Mutations in a minibinder designed against ribonuclease VapC

The binder covered a mostly helical surface of ribonuclease VapC from the Terrabacteria group, where small and branched hydrophobic side chains lay among acidic residues and short loops.

Target sequence: MTIVVDASFVVAALVDSGPVGTWADRTLESDDLAAPHLMPVEAANILRRAAQSGQITGDAASLVHADLLALSVVYFSYEPFGTRVWELRDNVTCYDAWYVALAEYLDTSMATLDRKLTKASGVRCSFLTPPKED

Starting binder, 82 residues: MSNYSLEEIKEIFGEESYERAKGYIRRGEIDVENPEIYNFLYDFLKDYAEETGKTFEQALEAFFYSYFFRKGFGEALREKLQ

In silico complex, binder last:
Amino acid sequence: MTIVVDASFVVAALVDSGPVGTWADRTLESDDLAAPHLMPVEAANILRRAAQSGQITGDAASLVHADLLALSVVYFSYEPFGTRVWELRDNVTCYDAWYVALAEYLDTSMATLDRKLTKASGVRCSFLTPPKED
Amino acid sequence: MSNYSLEEIKEIFGEESYERAKGYIRRGEIDVENPEIYNFLYDFLKDYAEETGKTFEQALEAFFYSYFFRKGFGEALREKLQ
Repeated sequence: MTIVVDASFVVAALVDSGPVGTWADRTLESDDLAAPHLMPVEAANILRRAAQSGQITGDAASLVHADLLALSVVYFSYEPFGTRVWELRDNVTCYDAWYVALAEYLDTSMATLDRKLTKASGVRCSFLTPPKED
Repeated sequence: MSNYSLEEIKEIFGEESYERAKGYIRRGEIDVENPEIYNFLYDFLKDYAEETGKTFEQALEAFFYSYFFRKGFGEALREKLQ
């Protein structure tokens, strides 16, 4: 089965040693991966900010970025989804709408850490989110 | 194979690093209080460091921040436990 993955989910799978990372790692291993071309750029920026804030070292961020580039992900361009993204613009950000539109097209789930996204009106995909923390 | 106690492992790794390693080891449904698992990890990292010319600290960093490095450890651990 193919799932759509966002940047925060991917970064958690790669580096989070806690329960969210465990869930993300197992989810990532179970399925083939698809994403908008935006995903690796967003993930790289998450890593850049984590290194700048001192949460991780620069060398650590480089190791994670290399793994990000080594993941087997099928990437999709924006233009085929642009009409659907525009339809969703009042319910979700256009960034999120790109992921949603892709998941709708593939008739599959979007794996995300953002539980608020799962409550958006007009969305026609399902979501995979981490188990609740307590 | 090394034969350190858990207290010695915590001293070698540092408390914060020990807890992070424990988080990853827990994923294997293994007794995270079993010192043998951490001694296997220590030997795995030491061998990697020697083979690549890296410090133990750099090997430990690779374990924490390289997803594919951790998968290699997981495979080695499963073979040991068979």

All structures and changes in binding described here were computed, and none was checked by experiment. Each candidate was made from the working design, the best one so far, and compared with it.

The first candidate combined Ser66Val, in a loop, with Tyr67Trp in helix 5, and predicted binding was greatly reduced. Tyr67 had rested on target Leu14 and hydrogen-bonded to Asp25, while Ser66 only grazed the target. The mutant could not be placed reliably. Either the larger ring or the branched valine may have fitted poorly.

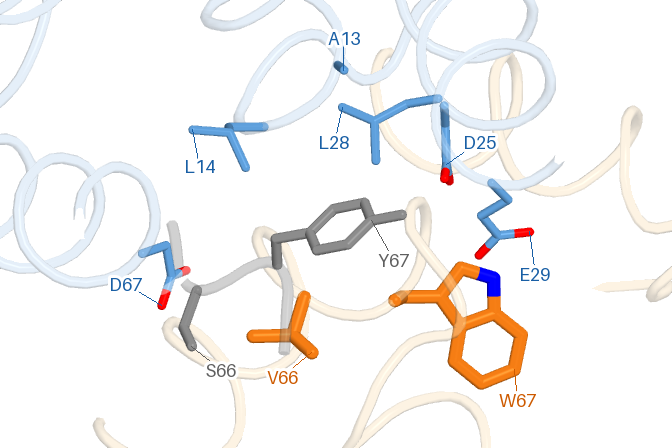
Ser66Val and Tyr67Trp overlaid on the earlier pose near target Leu14, Asp25 and Asp67, with old side chains gray, new ones orange and target residues blue. Each close-up shows one of several predicted models, with close polar atoms joined by dashes; the text counts only contacts that most of the models share.

Ala62Trp in helix 4 and Arg70Trp in helix 5 together reduced predicted binding. Ala62 had lightly touched target Leu63, and Arg70 had hydrogen-bonded to the Leu14 backbone. A rigid indole might not reach that backbone as arginine did, but the pose was uncertain and the cause unresolved.

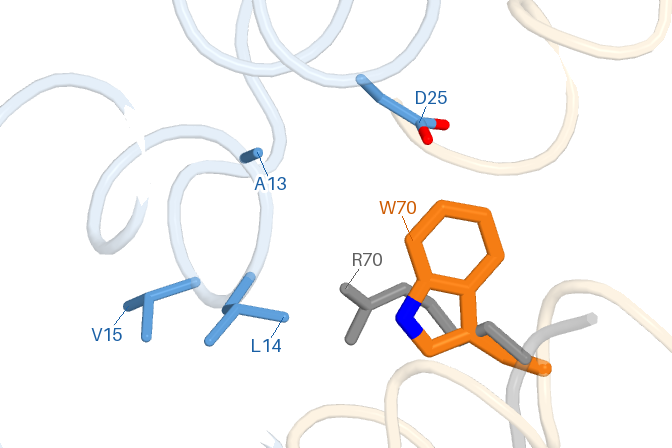
Arg70Trp near target Leu14, Val15 and Asp25.

With Phe64Arg in helix 4 and Tyr67Leu, predicted binding fell sharply, and no dependable pose emerged. Leucine could not reproduce the tyrosine's hydrogen bond to target Asp25, while arginine put a charge where Phe64 had skimmed hydrophobic Val15. Either could have contributed.

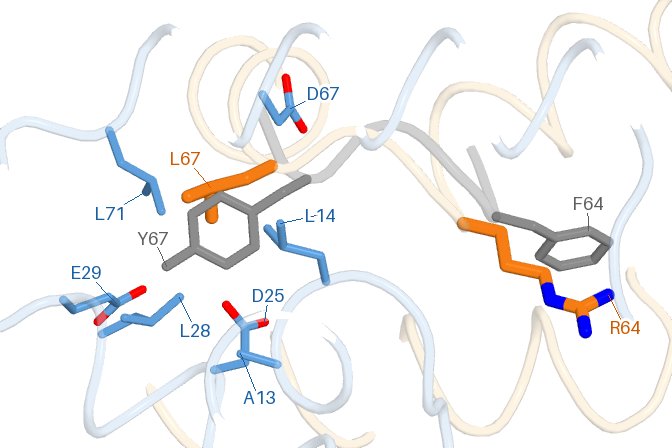
Tyr67Leu and Phe64Arg near target Leu14, Asp25 and Asp67.

Arg20Gln, in helix 2, left predicted binding essentially unchanged. Arginine had hydrogen-bonded to the backbone of target Val15, whereas glutamine only brushed Ser17, suggesting that the bond contributed little. The starting sequence remained the working design.

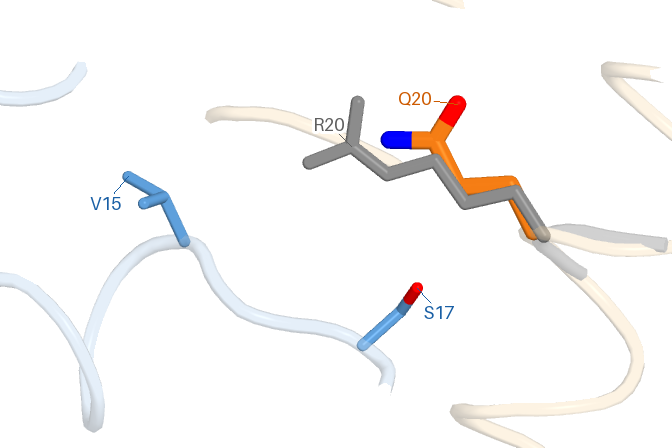
Arg20Gln beside target Val15 and Ser17.

Ala62Phe improved predicted binding. The phenyl ring packed against target Leu63, which alanine had scarcely reached, and probably buried more hydrophobic surface. Binder Arg27 also gained a hydrogen bond to the target's Gly21 backbone, Tyr67 reached Ala13, and Glu61 no longer sat close to the similarly charged Asp59. This candidate became the working design.

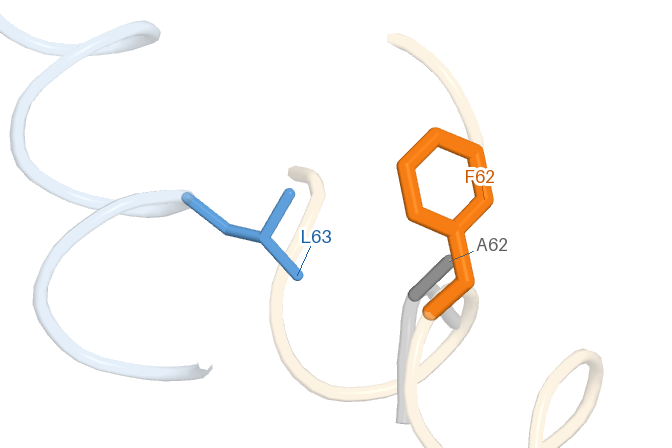
Ala62Phe beside target Leu63.

Predicted binding stayed about level with Tyr24Phe and Gly28Ala, both in helix 2. Phenylalanine gave up the tyrosine's hydrogen bond to the target's Val15 backbone but lay against Val15, Asp16 and Ser17, so the hydroxyl appeared dispensable. Position 28 made no lasting contact, and Arg27 lost its bond to Gly21. The pair was not kept.

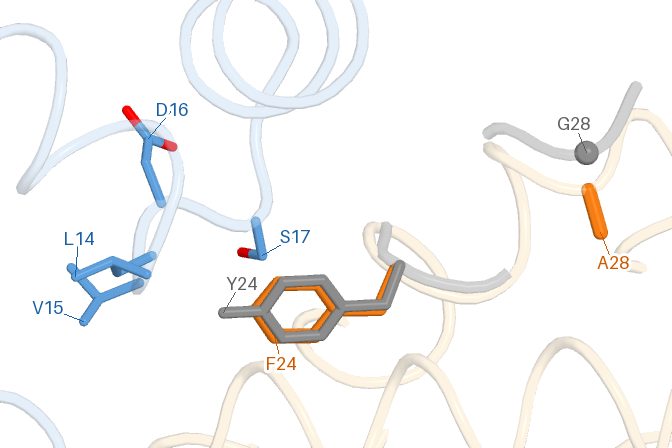
Tyr24Phe and Gly28Ala near target Val15, Asp16 and Ser17.

Arg27Ser in helix 2, paired with Lys71Asn in helix 5, caused a large drop in predicted binding. Arg27 had hydrogen-bonded to target Asp16, Gly21 and Thr22 and formed a salt bridge with Asp25, while Lys71 had paired with target Asp25 and Glu29. Removing both positive charges from this acidic patch plausibly explained why the mutant found no reliable pose.

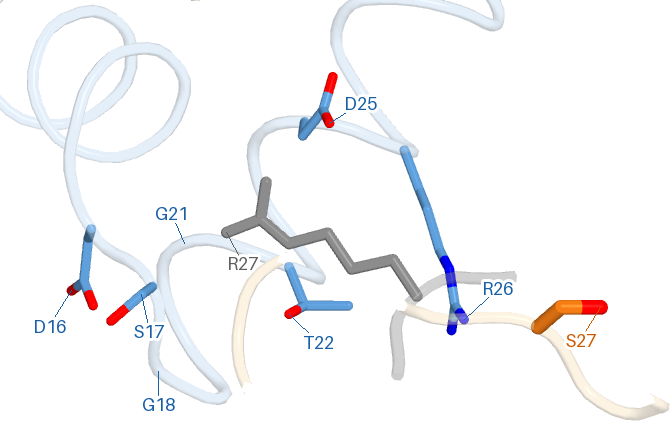
Arg27Ser overlaid on the earlier pose near target Asp16, Thr22 and Asp25.

The combination of Arg27Asp and Tyr67Phe also greatly reduced predicted binding and left the placement uncertain. Both original side chains had engaged target Asp25. Aspartate would be expected to repel it, and phenylalanine lacked the hydroxyl needed to hydrogen-bond with it, but the effects could not be separated.

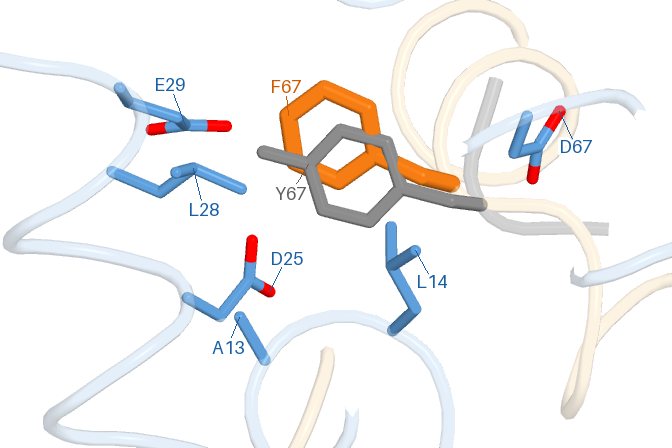
Tyr67Phe near target Leu14, Asp25 and Asp67.

Ile30Phe, in a loop, and Phe68Arg, in helix 5, improved predicted binding. Phe68 had lain against target Asp67 and Ala70. Arginine kept the Asp67 contact and added a salt bridge, seemingly a better match for a carboxylate. Binder Glu29 also paired with target Arg26, although the Gly21 and Ala13 contacts gained earlier were lost. Position 30 had no persistent target contact, but an indirect contribution remained possible. Both mutations entered the working design.

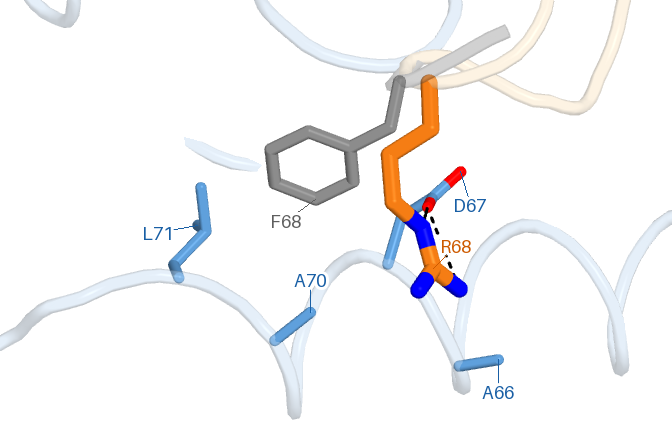
Phe68Arg near target Asp67 and Ala70.

Predicted binding was much reduced by the loop mutation Asn34Asp together with Arg68Pro. Asn34 had made no regular contact with the target. Proline removed the charge that paired with target Asp67 and may have distorted helix 5, though the pose was too uncertain to confirm this.

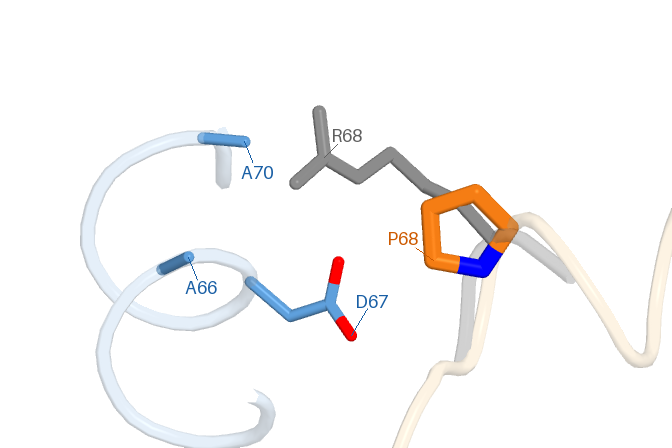
Arg68Pro overlaid on the earlier pose near target Asp67 and Ala70.

Arg20Tyr on its own strongly reduced predicted binding. In this working design Arg20 only grazed target Val15 and Ser17, whereas tyrosine hydrogen-bonded to the Val15 backbone and pressed against Ser17. These added contacts did not explain the loss. Since glutamine had been tolerated, the position may suit a flexible polar side chain better than a ring.

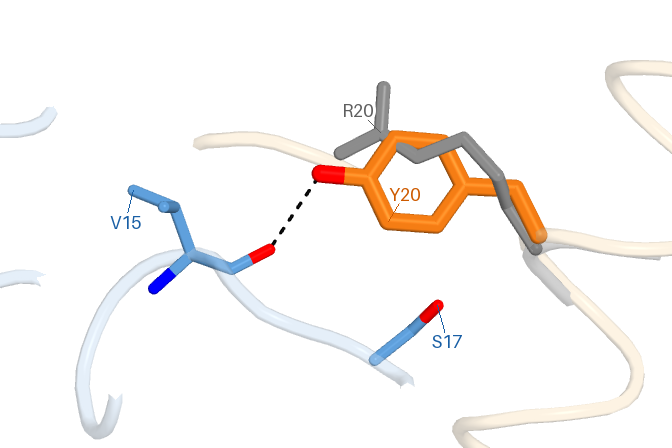
Arg20Tyr beside target Val15 and Ser17.

Tyr24Phe with Tyr67Arg made little difference to predicted binding, and neither was adopted. Phe24 stayed against target Asp16 and Ser17 without bonding to Val15. Arg67 preserved the Leu14 contact and formed salt bridges with target Asp25 and Glu29, but binder Arg27 and Lys71 both lost theirs with Asp25. The new charge apparently redistributed the pairing with little net benefit.

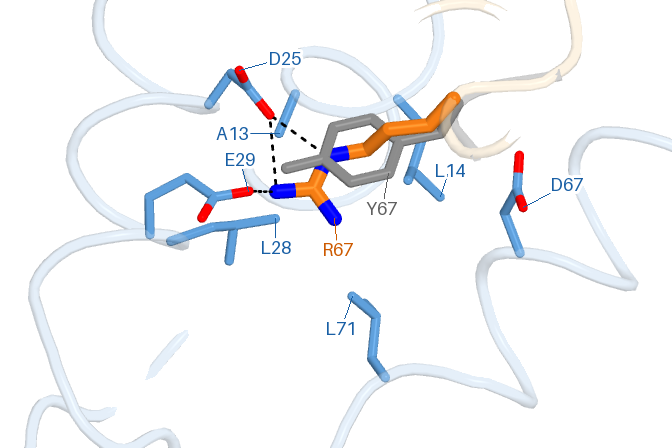
Tyr67Arg near target Leu14, Asp25 and Glu29.

A steep fall in predicted binding followed Arg27Phe and Ser66Gly, with no well-defined complex. Phenylalanine could supply neither the arginine's salt bridge to target Asp25 nor its side-chain hydrogen bonds around Asp16 and Thr22. Glycine may additionally have loosened the loop before helix 5.

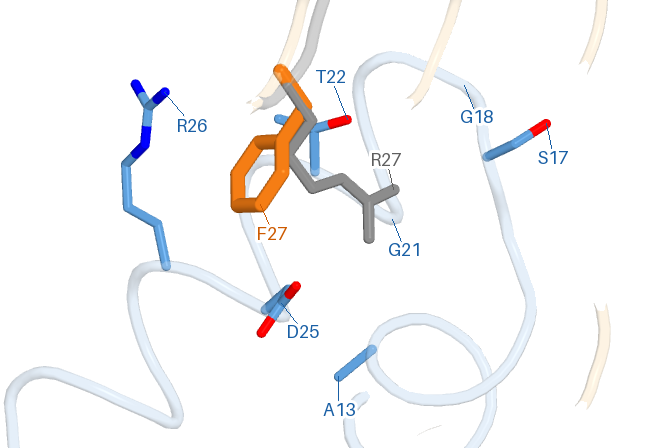
Arg27Phe near target Gly21, Thr22 and Asp25.

Glu29Trp, in a binder loop, and Tyr65Phe, in helix 4, greatly reduced predicted binding. Tryptophan lay against target Arg26 but forfeited the salt bridge. Phe65 kept the tyrosine's packing with Ile56, Ala60, Leu63 and Val64 but no longer reached Val15. Either loss could have mattered.

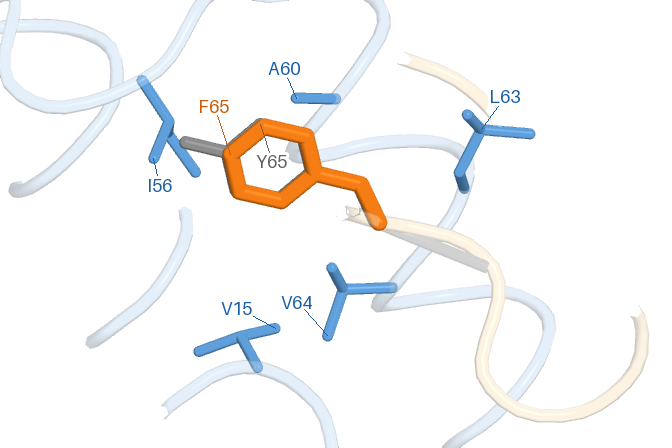
Tyr65Phe among target Val15, Ile56, Ala60, Leu63 and Val64.

For Ser66Asn with Arg70Asn, predicted binding was far weaker and the pose unreliable. Asparagine was probably too short to maintain Arg70's hydrogen bond to the target's Leu14 backbone, although the change at Ser66, which lightly touched target Asp67, could also have been responsible.

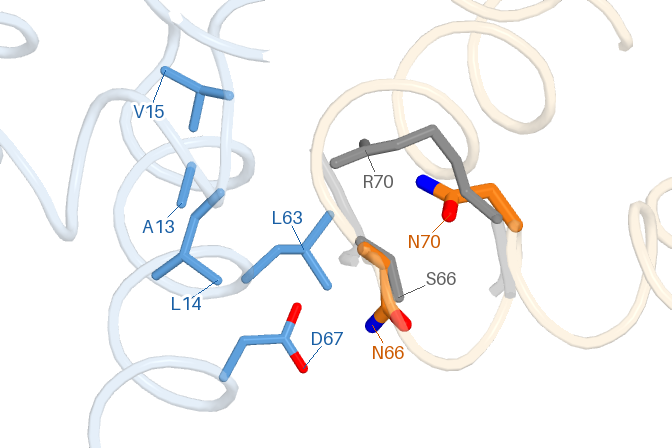
Arg70Asn and Ser66Asn overlaid on the earlier pose near target Leu14 and Asp67.

Glu61Gln, in helix 4, reduced predicted binding. Glutamate had hydrogen-bonded to target Thr57, while glutamine held no stable contact. As the two are similar in size, the carboxylate's greater strength as a hydrogen-bond acceptor was a likely explanation.

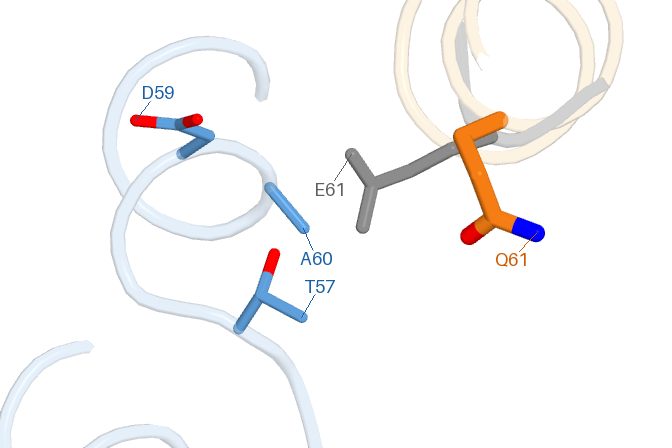
Glu61Gln near target Thr57, Asp59 and Ala60.

Tyr24Phe and Gly28Ala, now applied to the design containing Phe30 and Arg68, improved predicted binding and were kept. Phe24 again traded the hydrogen bond to target Val15 for packing along Val15, Asp16 and Ser17. Arg27 gained a hydrogen bond to the Ala13 backbone and lost one to Thr22. Ala28 had no consistent target contact but may have steadied helix 2, since alanine favors helices more than glycine does. The contacts did not clearly explain why this pair had been neutral earlier.

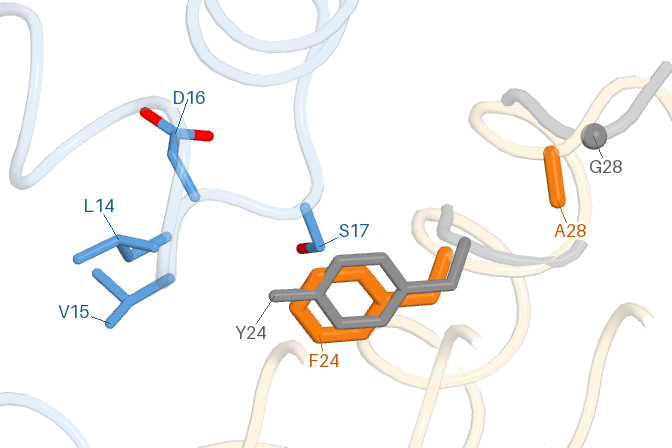
Tyr24Phe and Gly28Ala near target Val15, Asp16 and Ser17.

This candidate was the best overall, carrying Tyr24Phe, Gly28Ala, Ile30Phe, Ala62Phe and Phe68Arg. Its interface was modeled with confidence, and its predicted binding was greatly improved over the start.

Final binder: MSNYSLEEIKEIFGEESYERAKGFIRRAEFDVENPEIYNFLYDFLKDYAEETGKTFEQALEFFFYSYRFRKGFGEALREKLQ

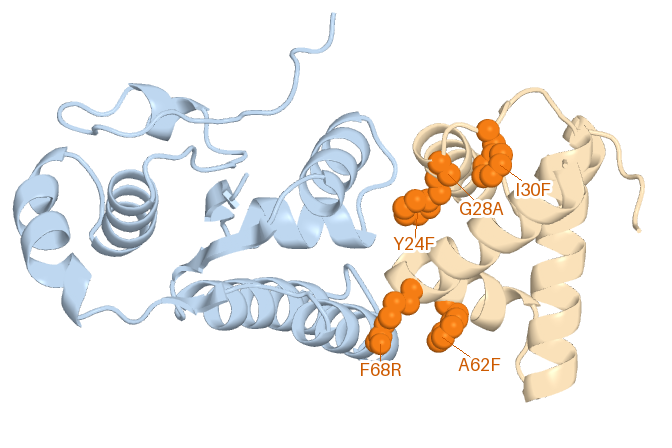
The final complex, with the target pale blue, the binder pale orange and side chains that differ from the start as orange spheres.

Taken together, the predictions favored aromatic side chains over the target's hydrophobic patch: binder Phe62 on Leu63, and Tyr65 across Val15, Ile56, Ala60, Leu63 and Val64. Phe24 suited the Val15 to Ser17 stretch, with a gain seen only alongside Ala28 in the later background. Around the target's acids, they favored positive charge, with binder Arg27 at Asp25, Lys71 at Asp25 and Glu29, and Arg68 at Asp67. Position 67 accommodated tyrosine or arginine, both able to pack on target Leu14 while bonding to Asp25. Binder Arg70 reached the Leu14 backbone, Glu61 bonded to Thr57, and Glu29 paired with Arg26.

The clearest changes to avoid, each predicted to weaken binding on its own, were tyrosine at binder position 20 and glutamine at 61. Candidates that replaced Arg27, Ser66 or Arg70, put proline at 68, placed tryptophan, leucine or phenylalanine at 67, or combined Trp29 with Phe65 were also disfavored, although each carried two mutations, so no single residue could be held responsible.